The target is an HMA domain-containing protein from unclassified Verrucomicrobiae, possibly a single domain of it.

Target sequence: MKAIRLLSLVLTSALSLASLRADEAVAYQVKVPEMKCANCAWSIGEELKKVEHVTEVFVDPKTKVAIFSVDTAEGADEKAVLAAVKEAGYEGSGYAKLKTSFAEAKAALSKS

Starting nanobody (VHH), numbered sequentially along the chain: EVQLVESGGGLVQAGGSLRLSCVASGITIEDDFMAWYRQPPGNERDWVATIYGGATNYADSVKGRFTVSRDNAKNTLYLQMNSLEPEDTATYYCWDLNDDIWGQGTLVTVSS

Predicted starting complex, target first:
């Protein structure tokens, strides 16, 4: 969103092309083996968005996993993440920080 | 220290079969999201198949002909390719999402 239409306006200098460098946020993963449908995925996603430091969320009902990105190097609190999944009515497990970026992980899961 | 090594590629006549292997070392792949990709000569890398736990999915172009599987005891991912077509000619790569690591690739050439 930040690099969208404003880039094409008056001052799309080499600065905006060369200086627009943001490290891709790595993905965090939590497994939700009882998740079965799109409504389940939506509910889990809504609760995960409430967790402090969580920025983007993608929940995949086919692979039964939720991934998210965070805005801090420390990540999100694992207990808070698992509590959010429980608030949505499910049990989460397998909480892990991935080495894959959120964007790449989401693209891969979308193909599954 | 962490490696994925593909093997099993080669030259095969159209209609033939090959089984590719991807041996992991330095990590245990049992629960990982893993995928096969292929890169046809002079083209972009395309997704082929995905495995996560017991769930599998396939690109439409290979569905019914290719089977992805995993042998946890051997820490190895497989791609069984049947009814090969010249359009299947590519370098095949395995990928582990959790560690964001690729193998070196194995070349498959399907002649008519």
């Amino acid at each position: 969103m930040k690099a969208i239409r404003l880039l094409s306006l008056v001052l799309t200098s080499a600065l905006s092309l060369a200086s627009l460098r943001a490290d891709e946020a790595v993905a965090y993963q939590v497994k939700v083996p009882e998740m079965k449908c799109a409504n389940c995925a939506w509910s889990i996603g809504e609760e995960l968005k409430k967790v402090e430091h969580v920025t983007e969320v993608f929940v995949d009902p086919k692979t039964k996993v939720a991934i998210f990105s965070v805005d801090t190097a420390e990540g999100a609190d694992e207990k808070a993440v698992l509590a959010a999944v429980k608030e949505a009515g499910y049990e989460g497990s397998g909480y892990a920080k991935l080495k894959t970026s959120f964007a790449e992980a989401k693209a891969a899961l979308s193909k599954s | 220290e962490v490696q994925l090594v593909e093997s099993g590629g080669g030259l095969v006549q159209a209609g033939g079969s090959l089984r590719l292997s991807c041996v992991a070392s330095g990590i245990t792949i049992e629960d990982d999201f893993m995928a096969w990709y292929r890169q046809p000569p002079g083209n972009e890398r395309d997704w082929v198949a995905t495995i996560y736990g017991g769930a599998t999915n396939y690109a439409d172009s290979v569905k019914g002909r290719f089977t992805v599987s995993r042998d946890n005891a051997k820490n190895t991912l497989y791609l069984q390719m049947n009814s090969l077509e010249p359009e299947d000619t590519a370098t095949y790569y395995c990928w582990d999402l959790n560690d964001d690591i690729w193998g070196q690739g194995t070349l498959v050439t399907v002649s008519s």

All structures and outcomes here are computed by prediction, and none is measured in an assay.

The first step pairs Asn57Ser in the binder's CDR2 with Leu97Thr in CDR3, and it underperforms in silico. Both swaps shorten a side chain and add a hydroxyl. Neither the starting design nor the variant is placed reliably on the target, so contacts cannot explain the difference. The starting design remains the baseline.

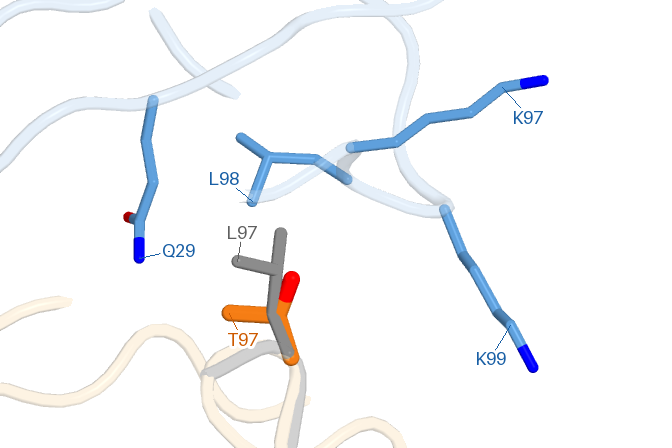
Leu97Thr near target Gln29, Leu98 and Lys99, with the old binder overlaid on the new pose, the old side chain gray, the new one orange and target residues blue. Only one of the repeated predictions is pictured each time, with dashes for its possible hydrogen bonds; the text follows the consensus of the predictions, so the two can differ.

Asp31Asn in CDR1, together with Leu97Ile, is predicted to be deleterious. One swap removes a negative charge, and the other moves a hydrophobic branch closer to the backbone. Again there is no dependable pose to interpret, and both are discarded.

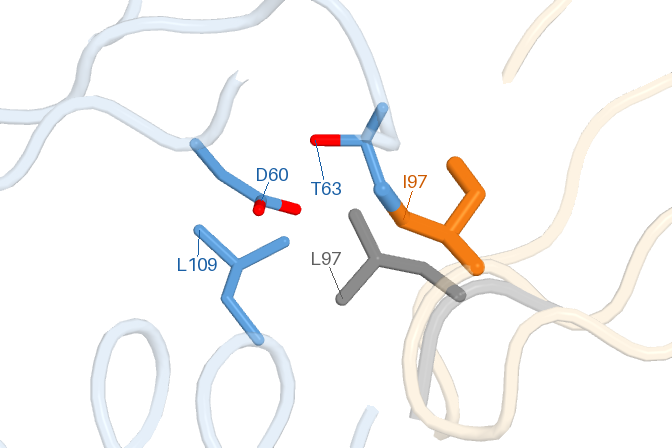
Leu97Ile near target Asp60, Thr63 and Leu109, with the old binder overlaid on the new pose.

Tyr52Asn in CDR2 and Asn98Val in CDR3 are predicted to improve binding. A defined complex now emerges. Binder Asn52 rests against target Thr63 and hydrogen-bonds to its backbone, while binder Val98 lies against target Leu98 and forms a main-chain hydrogen bond with target Lys99. A compact polar group plausibly suits the exposed loop backbone, and valine offers the leucine a nonpolar partner. The swaps share the credit, and both enter the baseline.

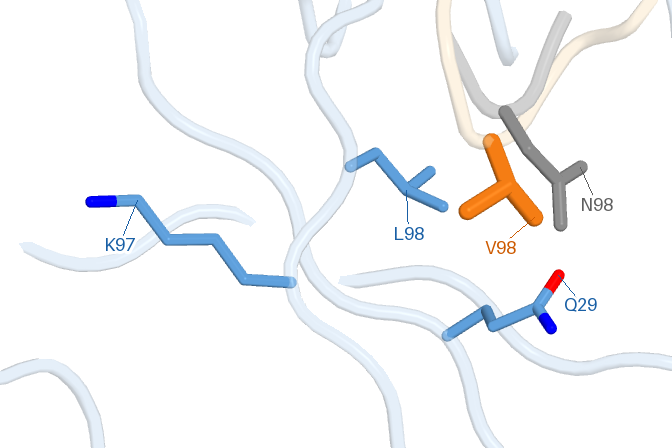
Asn98Val with target Gln29, Lys97 and Leu98.

The next step combines Phe33Leu in CDR1 with Asn52Tyr and Val98Asn, and it strongly underperforms in silico. It removes the ring that touches target Thr63, Ala108 and Leu109, and the pose becomes uncertain. Because it also reverses both swaps just adopted, it says little about Leu33 itself. The baseline stands.

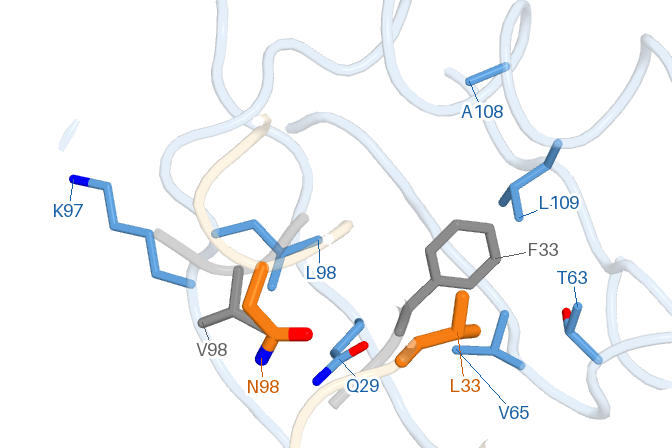
Val98Asn and Phe33Leu with target Thr63, Leu98, Ala108 and Leu109.

Asn52Pro, Ala55Val and Leu97Glu are predicted to impair binding severely and are dropped. In the baseline, CDR2 Ala55 only grazes target Lys62 and Thr63, whereas binder Leu97 sits against target Leu98 and Ala105, its backbone bonded to target Thr100. Glutamate would bring a charge to that nonpolar patch, and proline lacks the amide of Asn52. Either could explain why no reliable complex is found.

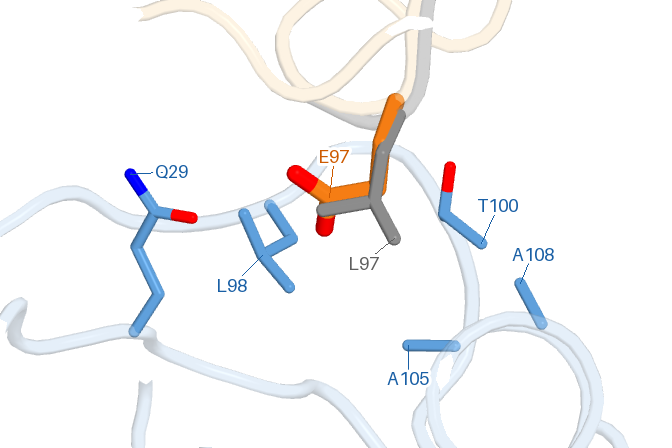
Leu97Glu, overlaid on the earlier pose, with target Leu98, Thr100 and Ala105.

With Asp31Ala and Asn52Tyr, the predicted effect is strongly deleterious, and the baseline is kept. Binder Asp31 bonds to target Lys31 through its backbone, which alanine could in principle also do. The likelier cause of the lost pose is tyrosine, which may be too bulky to take the place of Asn52 beside target Thr63.

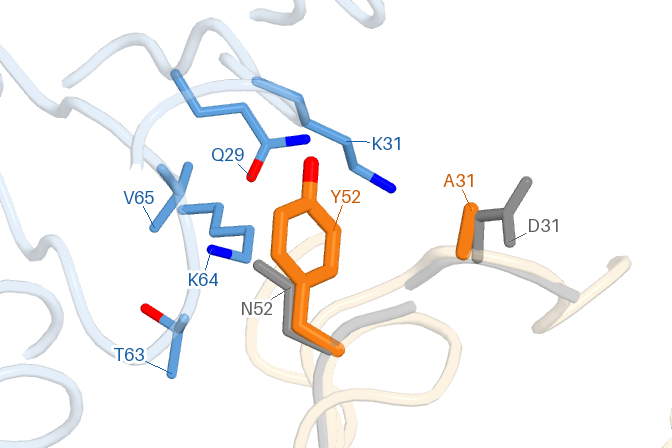
Asn52Tyr and Asp31Ala, overlaid on the earlier pose, with target Lys31, Thr63 and Lys64.

Asn57Gln with Asp99Trp in CDR3 falls far below the baseline in silico and is set aside. Binder Asn57 hydrogen-bonds to the backbone of target Lys111 and Ser112, and binder Asp99 forms a salt bridge with target Lys99. The longer glutamine may misplace the amide, and tryptophan cannot pair charges. The variant has no well-defined placement.

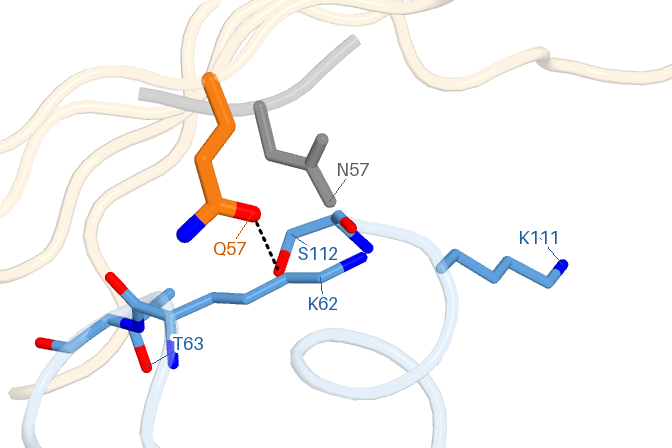
Asn57Gln with target Lys62, Thr63, Lys111 and Ser112.

Asn52Thr and Gly53Asp, neighbors in CDR2, are predicted to be beneficial. Like asparagine, Thr52 touches target Thr63 and bonds to its backbone. Binder Gly53 has no consistent contact, but Asp53 just reaches target Lys31, where opposite charges may help. Binder Asn57 meanwhile loses its bond to target Lys111. The changes in contact are modest and single out neither swap. Both are carried forward.

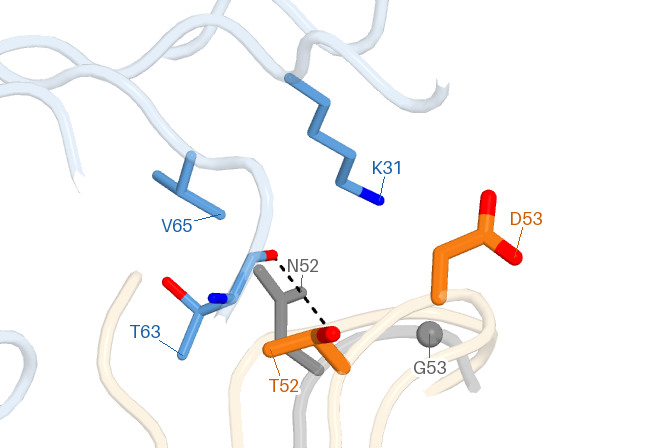
Asn52Thr and Gly53Asp with target Lys31, Thr63 and Val65.

Trp95Tyr and Val98Phe, both in CDR3, are predicted to weaken binding greatly, with no trustworthy pose remaining. Binder Trp95 covers target Thr100 and Ala108, and tyrosine offers less surface for this. Phenylalanine may also crowd the spot where binder Val98 meets target Leu98 and the backbone of target Lys99. Neither swap is kept.

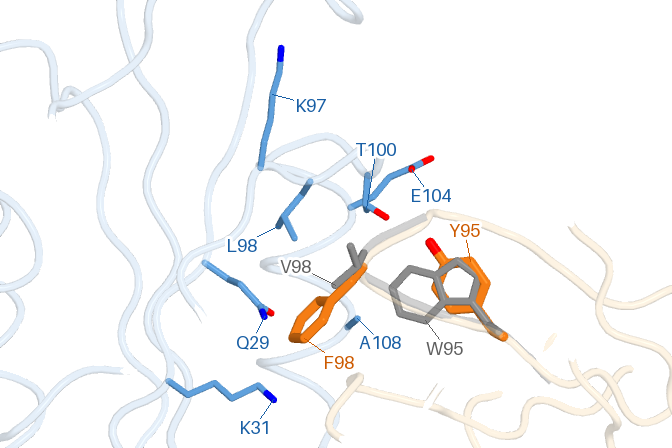
Val98Phe and Trp95Tyr, overlaid on the earlier pose, with target Leu98, Thr100 and Ala108.

A step combining Phe33Tyr and Asp99Tyr underperforms by a wide margin in silico. The first swap adds a hydroxyl to the ring lying against target Thr63, Ala108 and Leu109, a largely nonpolar setting. The second removes the acid that pairs with target Lys99. Either may account for the unresolved pose, and the baseline is unchanged.

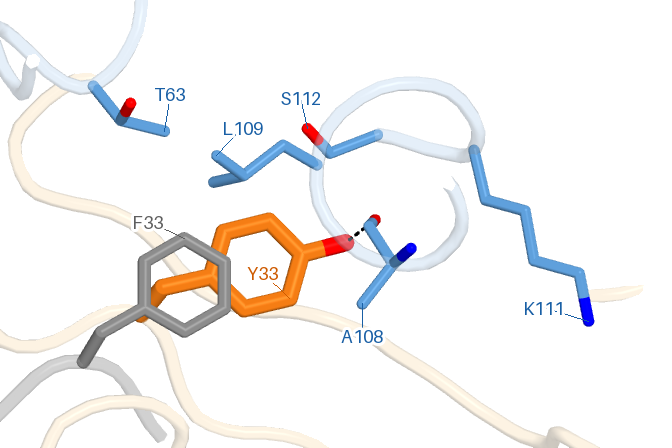
Phe33Tyr with target Thr63, Ala108 and Leu109.

Ala55Val, Val98Leu and Asp100Leu together are predicted to be highly deleterious. Binder Asp100, in CDR3, contacts target Lys99 and Thr100 but lies close to the like charge of target Glu104. Removing that repulsion does not rescue this combination, which cannot be placed with confidence and is dropped. Leucine may fit poorly where binder Val98 pairs with the target backbone, although the extra bulk at binder position 55, near target Lys62, could also matter.

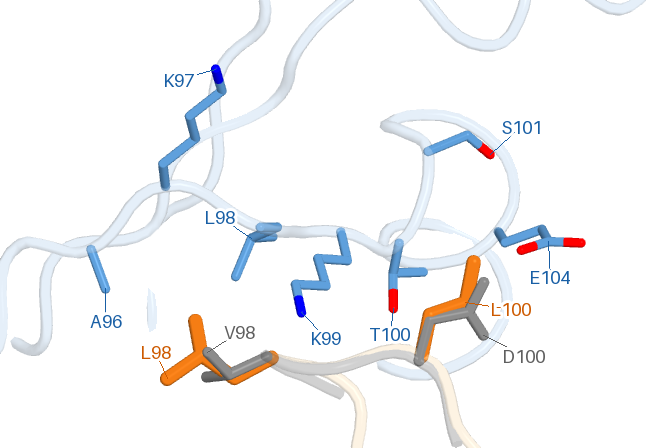
Asp100Leu and Val98Leu, overlaid on the earlier pose, with target Leu98, Lys99, Thr100 and Glu104.

Asn57Phe, Leu97Gly and Val98Asp are predicted to impair binding sharply. Glycine removes the side chain that meets target Leu98, Thr100 and Ala105, and aspartate puts a charge beside the same leucine. Losing both nonpolar contacts probably destabilizes the pose, obscuring any effect of a ring near target Ser112. The baseline holds.

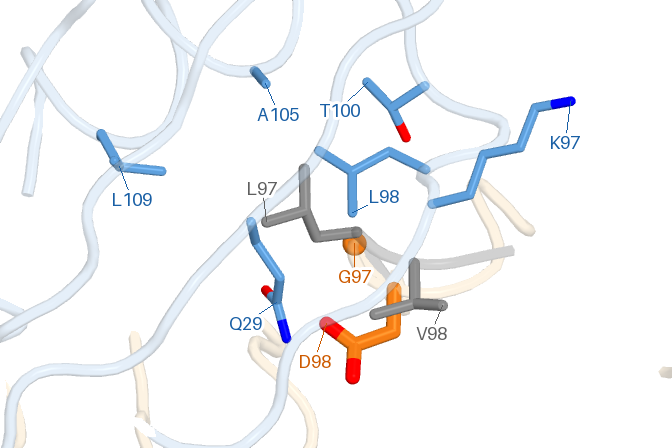
Leu97Gly and Val98Asp, overlaid on the earlier pose, with target Leu98, Thr100 and Ala105.

The combination of Asn57Thr, Leu97Tyr and Asp100Thr markedly underperforms in silico and is not retained. Tyrosine is larger and more polar than leucine and may not fit between target Leu98 and Ala105. The threonines replace residues that touch target Ser112 and target Lys99 and Thr100, respectively. Without a dependable pose, these effects cannot be separated.

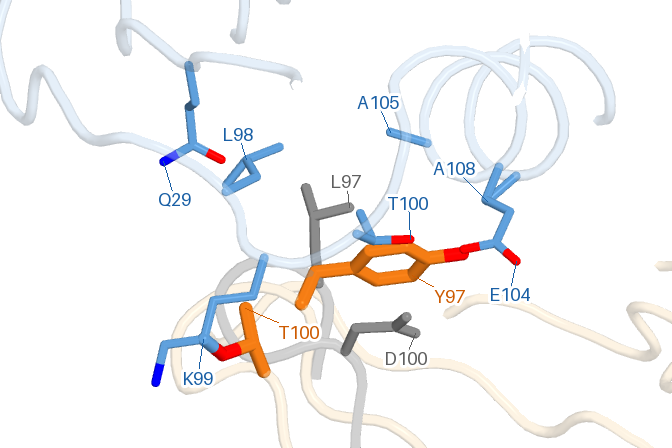
Leu97Tyr and Asp100Thr with target Leu98, Thr100, Glu104 and Ala105.

For Phe33Leu with Thr52Tyr, the prediction is a large loss of binding, so the baseline stays. Leucine shrinks the side chain facing target Ala108 and Leu109, and tyrosine replaces the small residue bonded to target Thr63. As in every earlier design with binder Tyr52, the placement is uncertain, which casts suspicion on that residue.

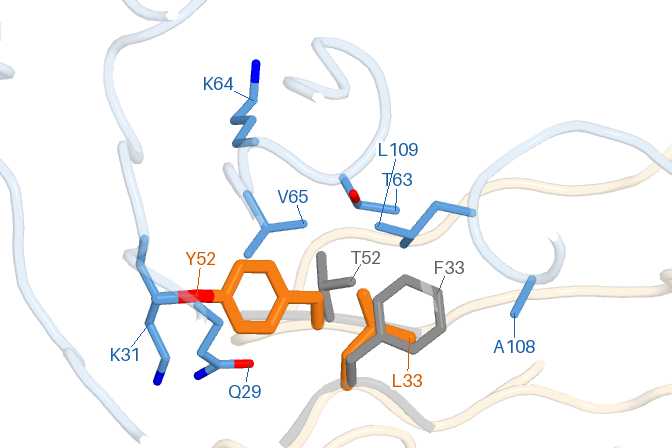
Phe33Leu and Thr52Tyr with target Lys31, Thr63, Ala108 and Leu109.

Leu97Asn and Val98Asp are predicted to be strongly deleterious and are discarded. Both new residues could still make the backbone hydrogen bonds to target Thr100 and Lys99, yet no reliable complex results. This suggests that those bonds need the support of nonpolar side chains against target Leu98 and Ala105.

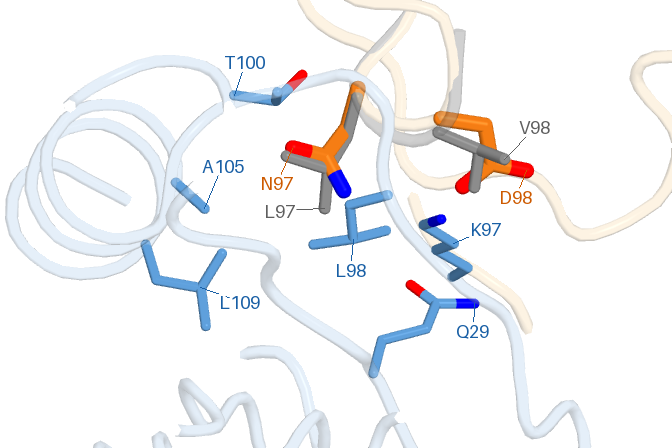
Val98Asp and Leu97Asn, overlaid on the earlier pose, with target Leu98, Thr100 and Ala105.

Thr28Asp in CDR1, Phe33Leu and Thr52Asn together far outperform the baseline in silico. The pose shifts, and binder Asn52 now touches and hydrogen-bonds to target Lys31 while keeping the contacts with target Thr63. Binder Leu33 only brushes target Gln29, Leu98 and Leu109, and binder position 28 has no consistent contact before or after.

Elsewhere, framework Trp47 and CDR2 Thr50 gain hydrogen bonds to the backbone of target Ala108, and Thr50 also meets target Thr63. Binder Thr50 and Asn57 leave target Ser112, and binder Trp95 leaves target Ala108. The smaller Leu33 may permit this reseating, although no swap is tested alone. Its presence here points further to Tyr52 as a problem in the earlier Leu33 variants. All three swaps join the baseline.

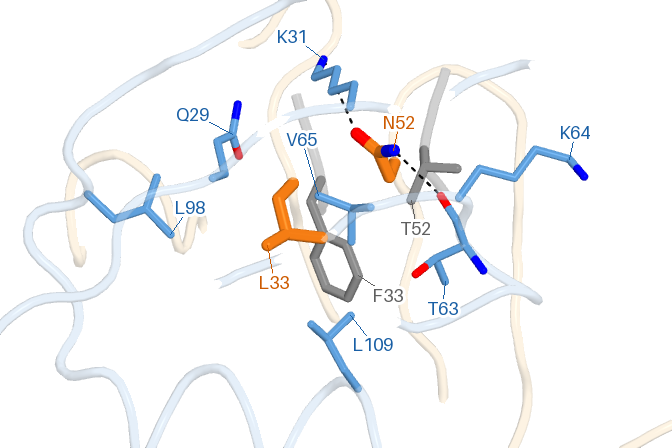
Thr52Asn and Phe33Leu with target Gln29, Lys31, Thr63, Leu98 and Leu109.

Asn52Phe with Leu97Gly is predicted to impair binding severely. Phenylalanine cannot make side-chain hydrogen bonds to target Lys31 or Thr63, and glycine gives up the nonpolar contact with target Ala105. With both loops altered, the pose is no longer credible, and the baseline is retained.

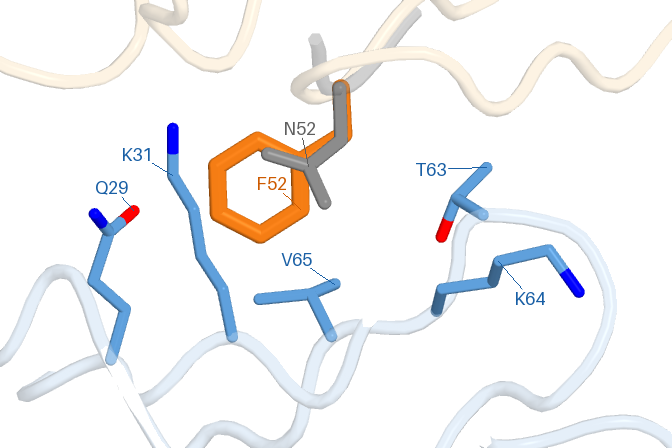
Asn52Phe, overlaid on the earlier pose, with target Lys31, Thr63 and Lys64.

The best design overall carries Thr28Asp, Phe33Leu, Tyr52Asn, Gly53Asp and Asn98Val. It far outperforms the starting nanobody in silico, and its interface is predicted with confidence.

Best design: EVQLVESGGGLVQAGGSLRLSCVASGIDIEDDLMAWYRQPPGNERDWVATINDGATNYADSVKGRFTVSRDNAKNTLYLQMNSLEPEDTATYYCWDLVDDIWGQGTLVTVSS

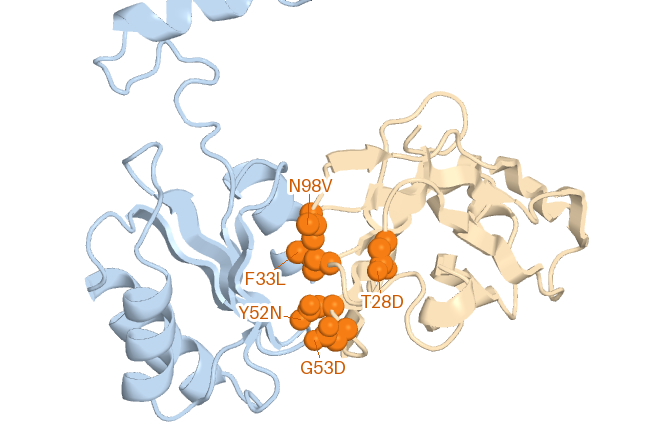
The whole final complex, with the target pale blue, the binder pale orange and side chains that differ from the start shown as orange spheres.

The predictions favor a binder that engages this target with polar groups in CDR2 and nonpolar groups in CDR3, although every step changes several residues, so individual preferences are inferred. At binder position 52 they favor a small hydrogen-bonding side chain, asparagine or threonine, directed at the backbone of target Thr63. In the best design Asn52 also reaches target Lys31, which forms a salt bridge with binder Asp53 and a hydrogen bond with the backbone of binder Asp31. Binder Ala55 and Asn57 line the target loop from Lys62 to Lys64.

In CDR3, the favored residues are Leu97 against target Ala105 and Val98 against target Leu98, with their backbones bonded to target Thr100 and Lys99. Binder Trp95 adds a broad surface against target Thr100 and Glu104, while binder Trp47 and Thr50 hold the backbone of target Ala108. Leucine at binder position 33 is compatible with this arrangement.

The predictions argue against aromatic residues or proline at binder position 52, and against polar, charged or larger replacements at binder positions 97 and 98, or glycine at 97. Variants that replace binder Asp99 with an aromatic residue also fare poorly, though its salt bridge is absent from the final pose. Two like-charge pairs persist, binder Asp100 near target Glu104 and framework Lys63 of the binder near target Lys62, and no step shows that relieving either improves predicted binding.